# Substitutions in a minibinder against a TseB-like domain

The target was the cell wall elongation regulator TseB-like domain-containing protein from Pontibacillus yanchengensis.

Target sequence: MLFFLFIYIYIQIIQDKTSTFDHSKQAAIEETPLEVTNSVTRYHGEYRYDIVAGEGVDETKGYAFVPINNKDEDIFYQMLTNTTTEQEMLSSWKSSCNGCELISIQPAIDKGNPLWELTYVDDKNRYVLDYFLMKNGDFYEQLRFKQ

Starting binder: NEEELIYYLKKISKYIAYKLGGKSEDSEELEDFIYPILIKFFYILKKEEDYEEKLKKIFNIFIKKPK

Predicted starting complex, target first:
């Protein structure tokens, strides 16, 4: 009895995690300049979003930020042309963060602002989340966890 | 505000997953497992009148907030 209940709960969690991806891909194509979707990831910020990576006219890369908790929330779009690229963001971070070890860099969003989220361990072995504006690389927020 | 508290819960779940799984792919899966558990605790605590103050105390255990 408990074993099957645990399996049922686990399956429900997995199904909920990905249940919106097909809808979010369709919404991204219908409501943003994206024409092709390459991937979808769930982002949990102030609101929950499916972040759709894709390409538009002339293979222009971009992100669509599709809200999943409220149908009336806006979809945001960020064209990667003339933004701070992932590579530029990493280069800038590496030159400013001496002795740091990168864990990940991912798109994020807060209050309608597309961001780069850099997760890393600093030279004092602290777990850090840095956020920079995707459009120009300006600092947005830092969360540093206590040792 | 509820959305801000949920935002920090996600960041805490990310940190806990890292402490348990390190840089491995397992930590990403751990985060997806931990976060729903923290959300359930959040909604249980939300039934109490002073839940925001209690959650902020818990958050200060984990995060140095530069605000």
């Amino acid at each position: 009895m408990l074993f099957f209940l645990f399996i049922y709960i686990y399956i429900q969690i997995i199904q909920d995690k990905t249940s919106t991806f097909d809808h979010s891909k369709q919404a991204a194509i219908e409501e943003t300049p994206l024409e092709v979707t390459n991937s979808v990831t769930r982002y949990h910020g102030e609101y929950r979003y499916d972040i759709v990576a894709g390409e538009g006219v002339d293979e222009t890369k971009g992100y669509a930020f599709v809200p999943i908790n409220n149908k009336d929330e806006d979809i945001f779009y960020q064209m990667l042309t003339n933004t701070t690229t992932e590579q530029e963001m990493l280069s800038s971070w590496k030159s400013s963060c001496n002795g740091c070890e990168l864990i990940s860099i991912q798109p994020a969003i807060d209050k309608g602002n597309p961001l780069w989220e850099l997760t890393y361990v600093d030279d004092k072995n602290r777990y850090v989340l840095d956020y920079f504006l995707m459009k120009n690389g300006d600092f947005y927020e830092q969360l540093r966890f206590k040792q | 505000n509820e959305e801000e508290l949920i935002y920090y819960l996600k960041k805490i779940s990310k940190y806990i997953a890292y402490k348990l799984g390190g840089k491995s792919e397992d930590s990403e899966e751990l985060e997806d497992f931990i976060y729903p558990i923290l959300i359930k605790f959040f909604y249980i605590l939300k039934k109490e009148e002073d839940y925001e103050e209690k959650l902020k105390k818990i958050f200060n255990i984990f995060i140095k907030k530069p605000k």

All structures and binding changes here were predicted by computation, and none was checked by experiment.

## Helix 1 and the end of helix 3

The first design, N60G, left computed binding about where it started. The binder's Asn60, in helix 3, had made a backbone hydrogen bond to target Lys146, and glycine bonded there too, suggesting the side chain was dispensable. Packing on target Phe145 shifted from binder Phe62 and Ile63 to Phe59 and Ile61. The starting binder remained the incumbent, the best design so far.

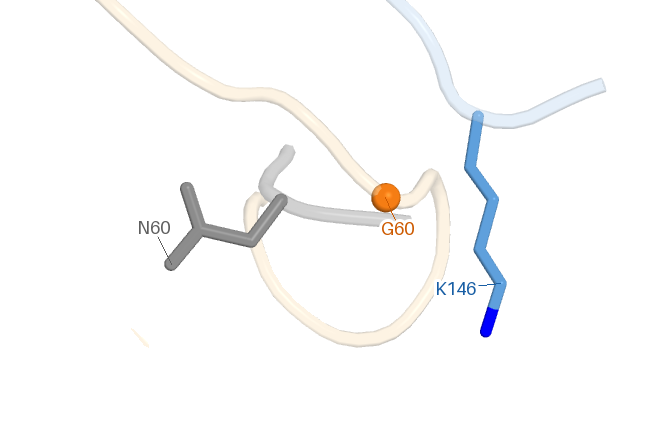
N60G near target Lys146, with the old binder laid onto the new pose, the old side chain gray, the new one orange and target residues blue. These views use one predicted model apiece and draw its polar contacts as dashes; the discussion ignores those that don't recur across predictions.

With K14M, in helix 1, the modelled interaction got stronger. Lys14 had lain against the target's Thr119 and Leu129, whereas methionine touched Tyr127 and Leu129, and binder Tyr7 also reached target Leu143. An uncharged, flexible chain probably suited this greasy patch better than a charged one. This design became the incumbent.

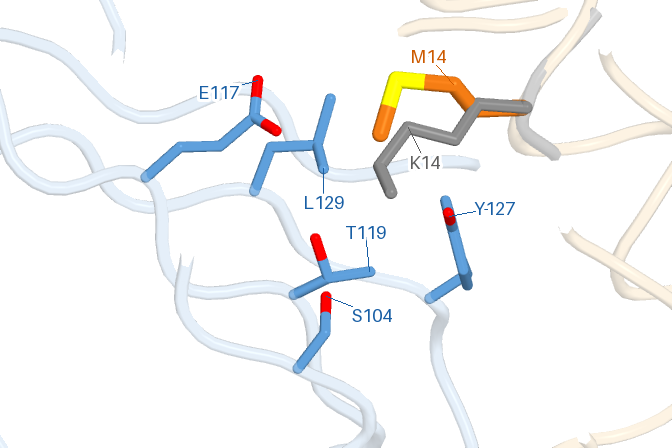
K14M with target Thr119, Tyr127 and Leu129.

E4A, Y8H and N60D together were disfavored by the calculation and dropped. Binder position 4 only grazed target Glu46 either way, and Asp60 kept the backbone bond to Lys146. The visible loss was in helix 1, where Tyr8 had rested on target Leu143 and the smaller histidine found no lasting partner. That may explain the result, although Y8H was never tested alone.

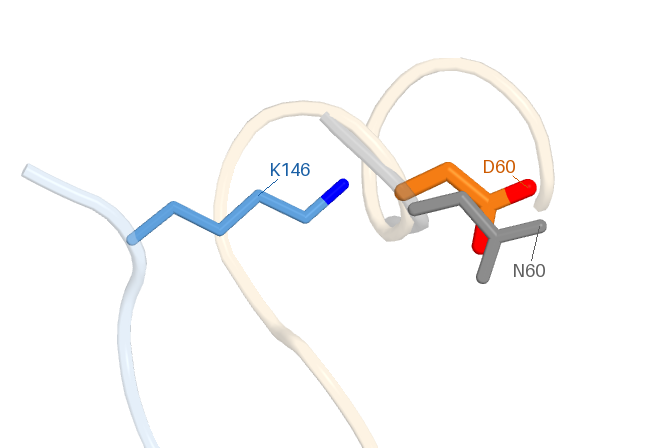
N60D beside target Lys146.

Computed binding went down sharply for E3Q, Y18G and F62W, and the design was discarded. No reliable bound arrangement emerged. In the incumbent, Glu3 had touched target Glu46 and Tyr47, Tyr18 had covered Ile103, Val121 and Tyr127, and Phe62 had sat on Phe145. Stripping away the Tyr18 ring was a plausible cause, but the substitutions could not be separated.

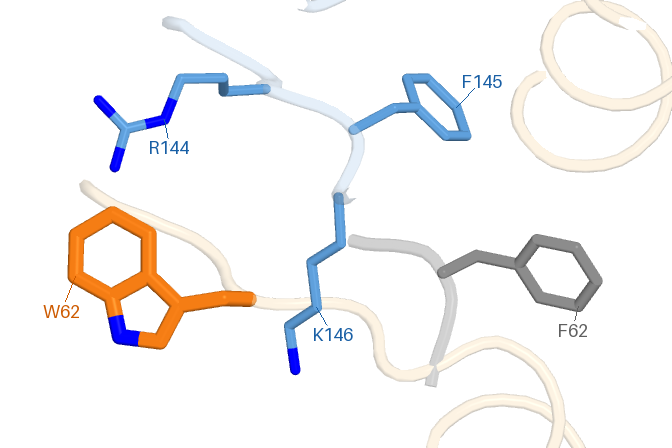
F62W near target Arg144, Phe145 and Lys146, with the variant laid onto the earlier design's pose.

## Hydrophobic patches and polar contacts

F33I, in helix 2, made no appreciable difference to the modelled interaction and was not kept. Phe33 had spanned Phe6, Ile9 and Ile13 on a target helix, while isoleucine reached only Ile13. The ring's wider coverage apparently added little.

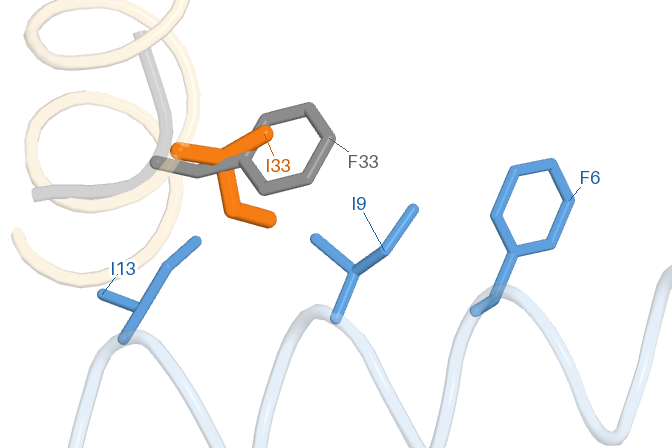
F33I facing target Phe6, Ile9 and Ile13.

The calculation was similarly indifferent to F62L, so the incumbent stood. Leucine lost the packing on target Phe145 but preserved the backbone hydrogen bond with Lys146, and binder Lys65 gained contact with Glu141. The main chain seemed to matter more here than the ring.

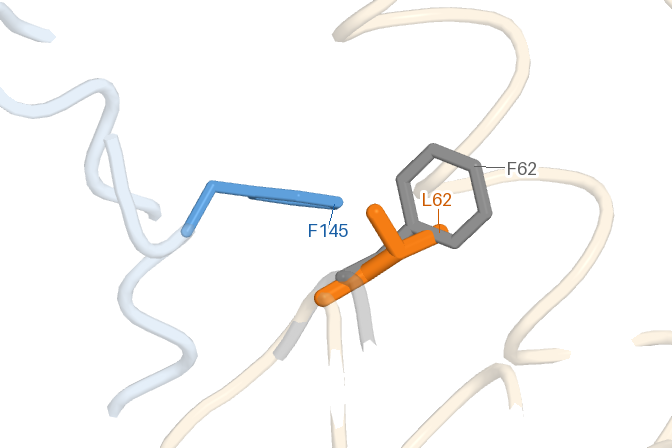
F62L next to target Phe145.

Y15V made the modelled interaction much weaker and was rejected. From helix 1, Tyr15 had packed against target Tyr127 and Phe145 and hydrogen-bonded to the Lys146 backbone. With valine, the binder could not be placed with confidence. A short, branched side chain presumably could not bridge those rings, and it had no hydroxyl to offer.

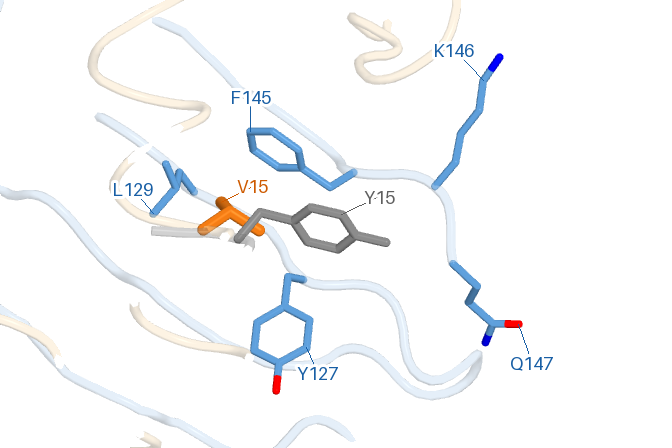
Y15V with target Tyr127, Phe145 and Lys146.

After K10H, computed binding was essentially unchanged. Histidine lay against target His44, as this helix 1 lysine had, and added a hydrogen bond to its backbone. The extra bond brought no evident gain, and Lys10 stayed.

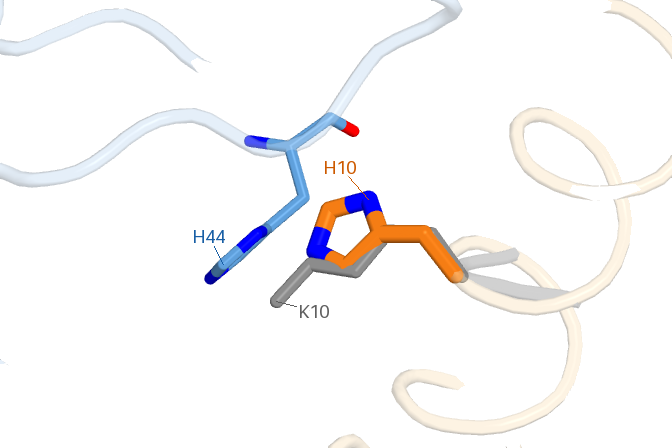
K10H against target His44.

The pair K11A and K23Y was strongly disfavored by the calculation and abandoned. Lys11, in helix 1, had formed a salt bridge with target Glu117, hydrogen-bonded to Tyr43 and Tyr131, and packed on Leu129 and Leu143. Lys23, in the following loop, had paired with Glu101 and touched Ile103. The variant had no dependable pose. Alanine could replace neither the charge nor the reach of Lys11, making it the likelier culprit, though both salt bridges were removed at once.

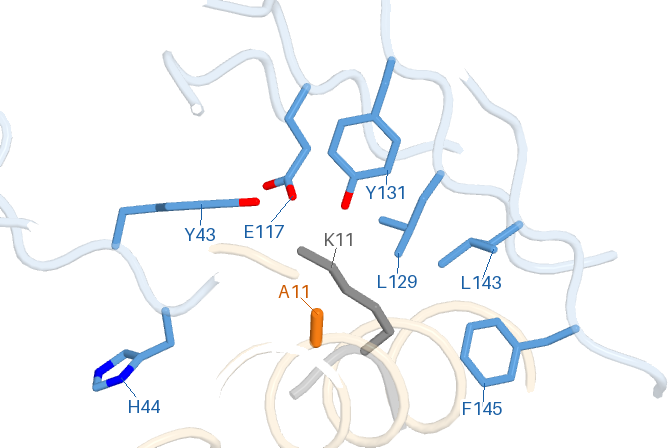
K11A near target Tyr43, Glu117 and Tyr131, with the variant laid onto the earlier design's pose.

## The binder's ends and the target's 141–146 stretch

Computed binding went up with E3Y and K67R, and both were carried forward. Tyr3 touched target Glu46 and Tyr47 as glutamate had, but without putting a negative charge beside Glu46. At the C-terminus, Lys67 had lacked a stable partner, whereas arginine formed a salt bridge with target Glu141. Either substitution could have outweighed the contact lost between binder Ile63 and target Leu143.

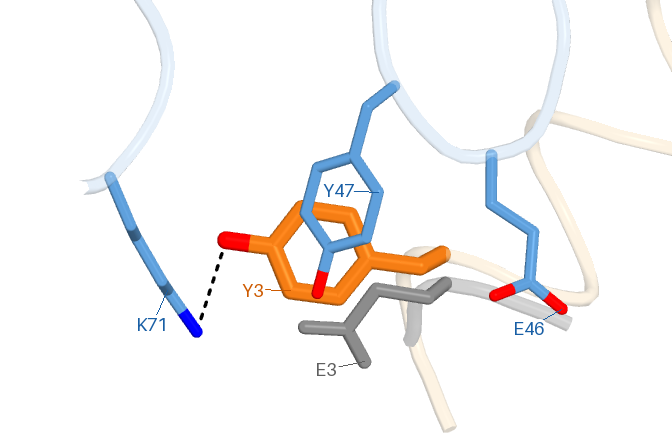
E3Y by target Glu46 and Tyr47.

I63L with P66K, both in the binder's tail, left the modelled interaction about level and was not adopted. Leucine took over isoleucine's contact with target Phe145, and Lys66 exchanged proline's packing on Gln142 for a backbone hydrogen bond. Elsewhere, binder Lys65 gained packing on Glu141 while Tyr7 lost its bond to it, so the changes may have cancelled.

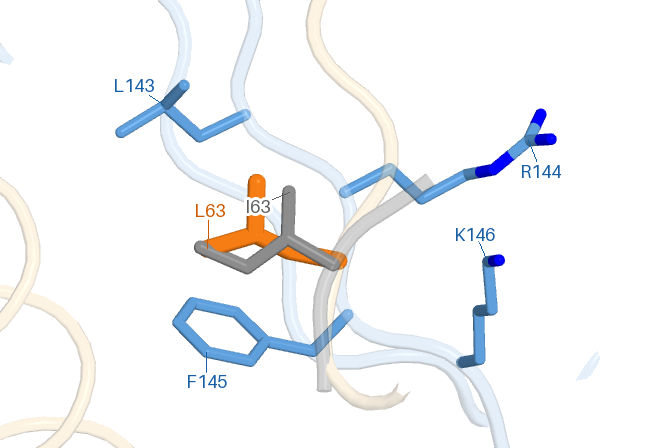
I63L alongside target Leu143, Arg144, Phe145 and Lys146.

K64E was favored by the calculation and became the incumbent. Lys64, also in the tail, had paired backbone to backbone with target Arg144, bringing like charges close together. Glutamate kept that pairing, formed a salt bridge with Arg144 and touched Lys146. Turning repulsion into attraction most likely accounted for the gain.

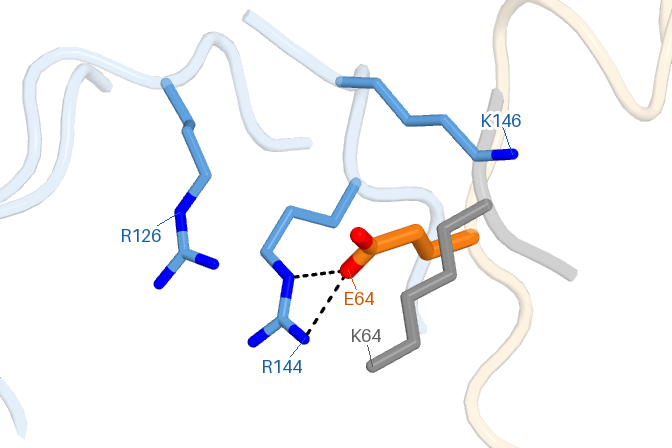
K64E among target Arg126, Arg144 and Lys146.

F62I alone had no real effect on computed binding and was set aside. Isoleucine retained both the packing on target Phe145 and the backbone bond with Lys146, again suggesting that an aromatic ring was optional.

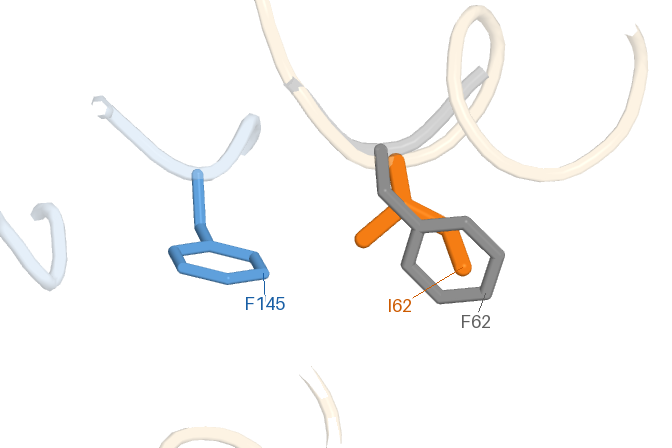
F62I beside target Phe145.

## Helix 2, helix 1 and the tail

Combining N1S, P36Y and F62I strengthened the modelled interaction, and all three entered the incumbent. Binder position 1 stayed clear of the target, and Ile62 behaved as before. Pro36 had made no sustained contact, but tyrosine packed on target Ile9 and Ile13, and removing a proline may also have steadied helix 2. Binder Phe33 picked up Phe6, and Lys65 engaged Glu141 and Leu143. Since F62I alone had been neutral, P36Y was the likeliest contributor, though it was not isolated.

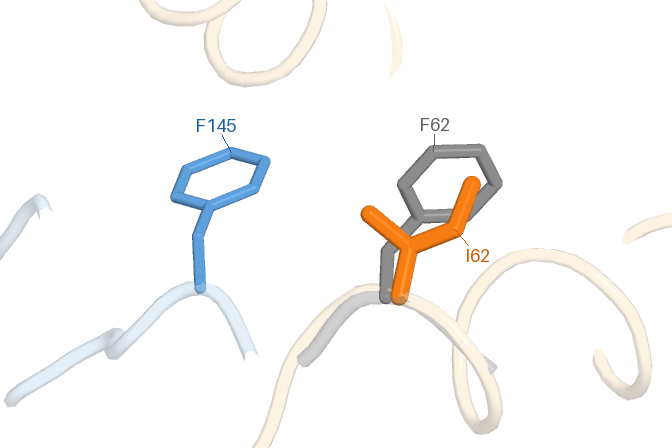
F62I in the combined design, with target Phe145.

Y7F, K10Y and I12T, all in helix 1, sent computed binding steeply down and were discarded. Phe7 kept tyrosine's packing and added target Tyr131, but had no hydroxyl to bond with Glu141. Tyr10 still lay on His44, while the smaller, polar Thr12 scarcely reached Phe145, which isoleucine had packed against. Binder Lys23, Pro66 and Arg67 also lost contacts. The changes at 7 and 12 both looked costly, but neither could be singled out.

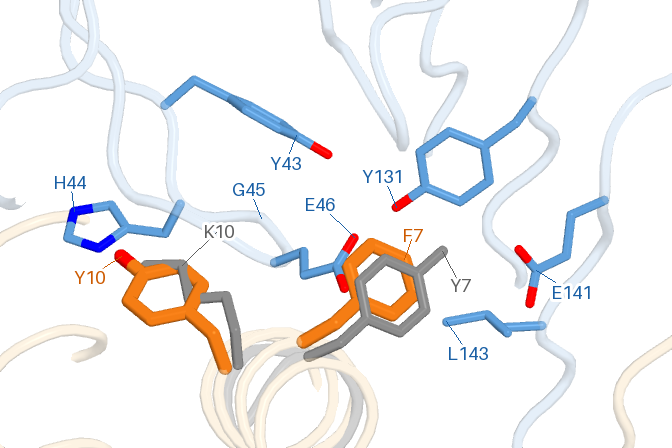
Y7F and K10Y with target His44, Tyr131, Glu141 and Leu143.

For K65R, the modelled interaction held steady and the incumbent was retained. Arginine reproduced this tail lysine's salt bridge with target Glu141 and its packing on Leu143, so either long, positive side chain seemed to serve.

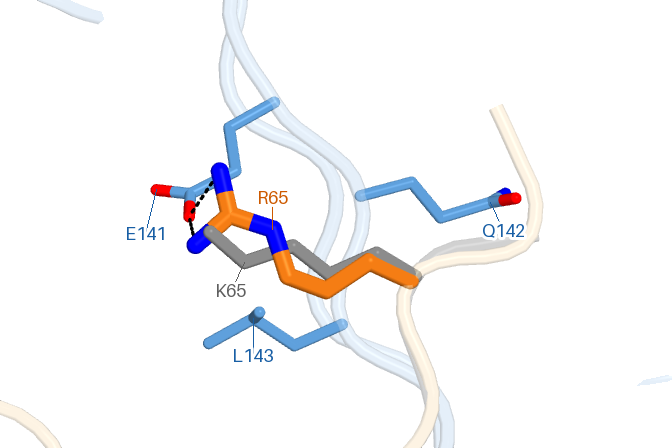
K65R near target Glu141 and Leu143.

Y18L was heavily disfavored by the calculation and not kept. Leucine still touched target Ile103 and Tyr127 but missed Val121. Binder Met14, Lys19 and Lys23 gained contacts, while Tyr7 lost its bond to Glu141, Ile12 left Phe145, and Lys23 lost its bond to the Leu102 backbone. The broad ring may have helped seat the whole helix, which would also fit the earlier result with glycine here.

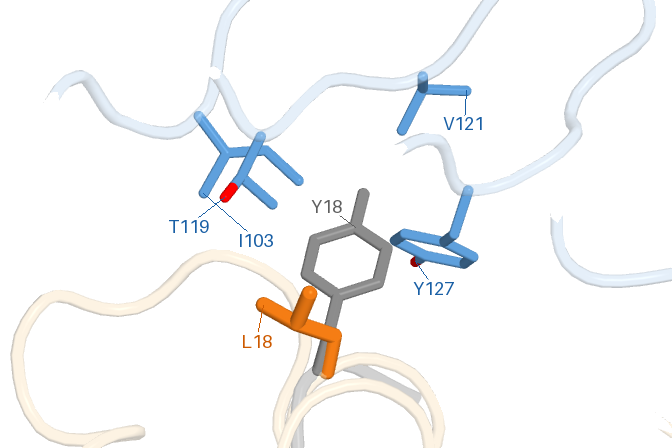
Y18L with target Ile103, Val121 and Tyr127.

## What this target wants from a binder

The best design carried N1S, E3Y, K14M, P36Y, F62I, K64E and K67R. Its computed binding was far above the starting binder's, and its interface was predicted with confidence.

Final binder: SEYELIYYLKKISMYIAYKLGGKSEDSEELEDFIYYILIKFFYILKKEEDYEEKLKKIFNIIIEKPR

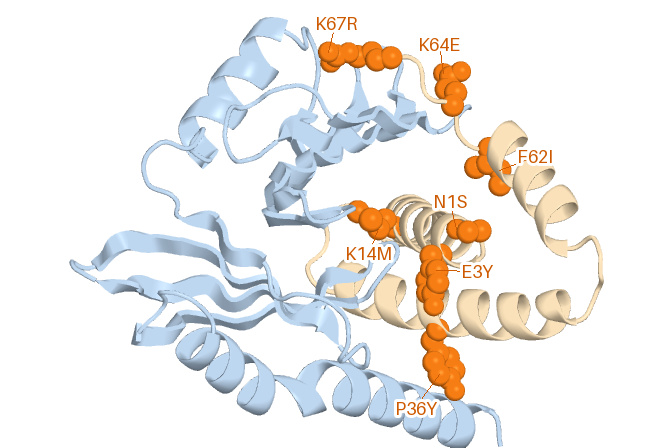
The final complex, with the target pale blue, the binder pale orange and side chains that differ from the start as orange spheres.

The predictions favored an interface built around helix 1. Binder Tyr15 and Tyr18 provided large aromatic faces for the target's Tyr127, Phe145, Ile103 and Val121, and shrinking either alone was very costly. Methionine was preferred to lysine at 14, although its contacts did not persist in the final model. Evidence from combined substitutions supported keeping Lys11 and Lys23 for target Glu117 and Glu101, Tyr7 for its bond to Glu141, and the nonpolar surfaces of Tyr8 and Ile12.

Along the tail, the calculation favored backbone pairing with matched charges: glutamate at 64 opposite target Arg144, and lysine or arginine at 65 near Glu141. Tyr3, Arg67 and Tyr36 each arrived in a favored combination, with Tyr36 covering the target's hydrophobic helix and Arg67 ending up on Phe139 and Gln142. Positions 10, 33, 60 and 62 tolerated the single substitutions tried. The predictions argued against trimming the aromatics of helix 1, removing the salt-bridging lysines together, or placing a positive charge beside target Arg144.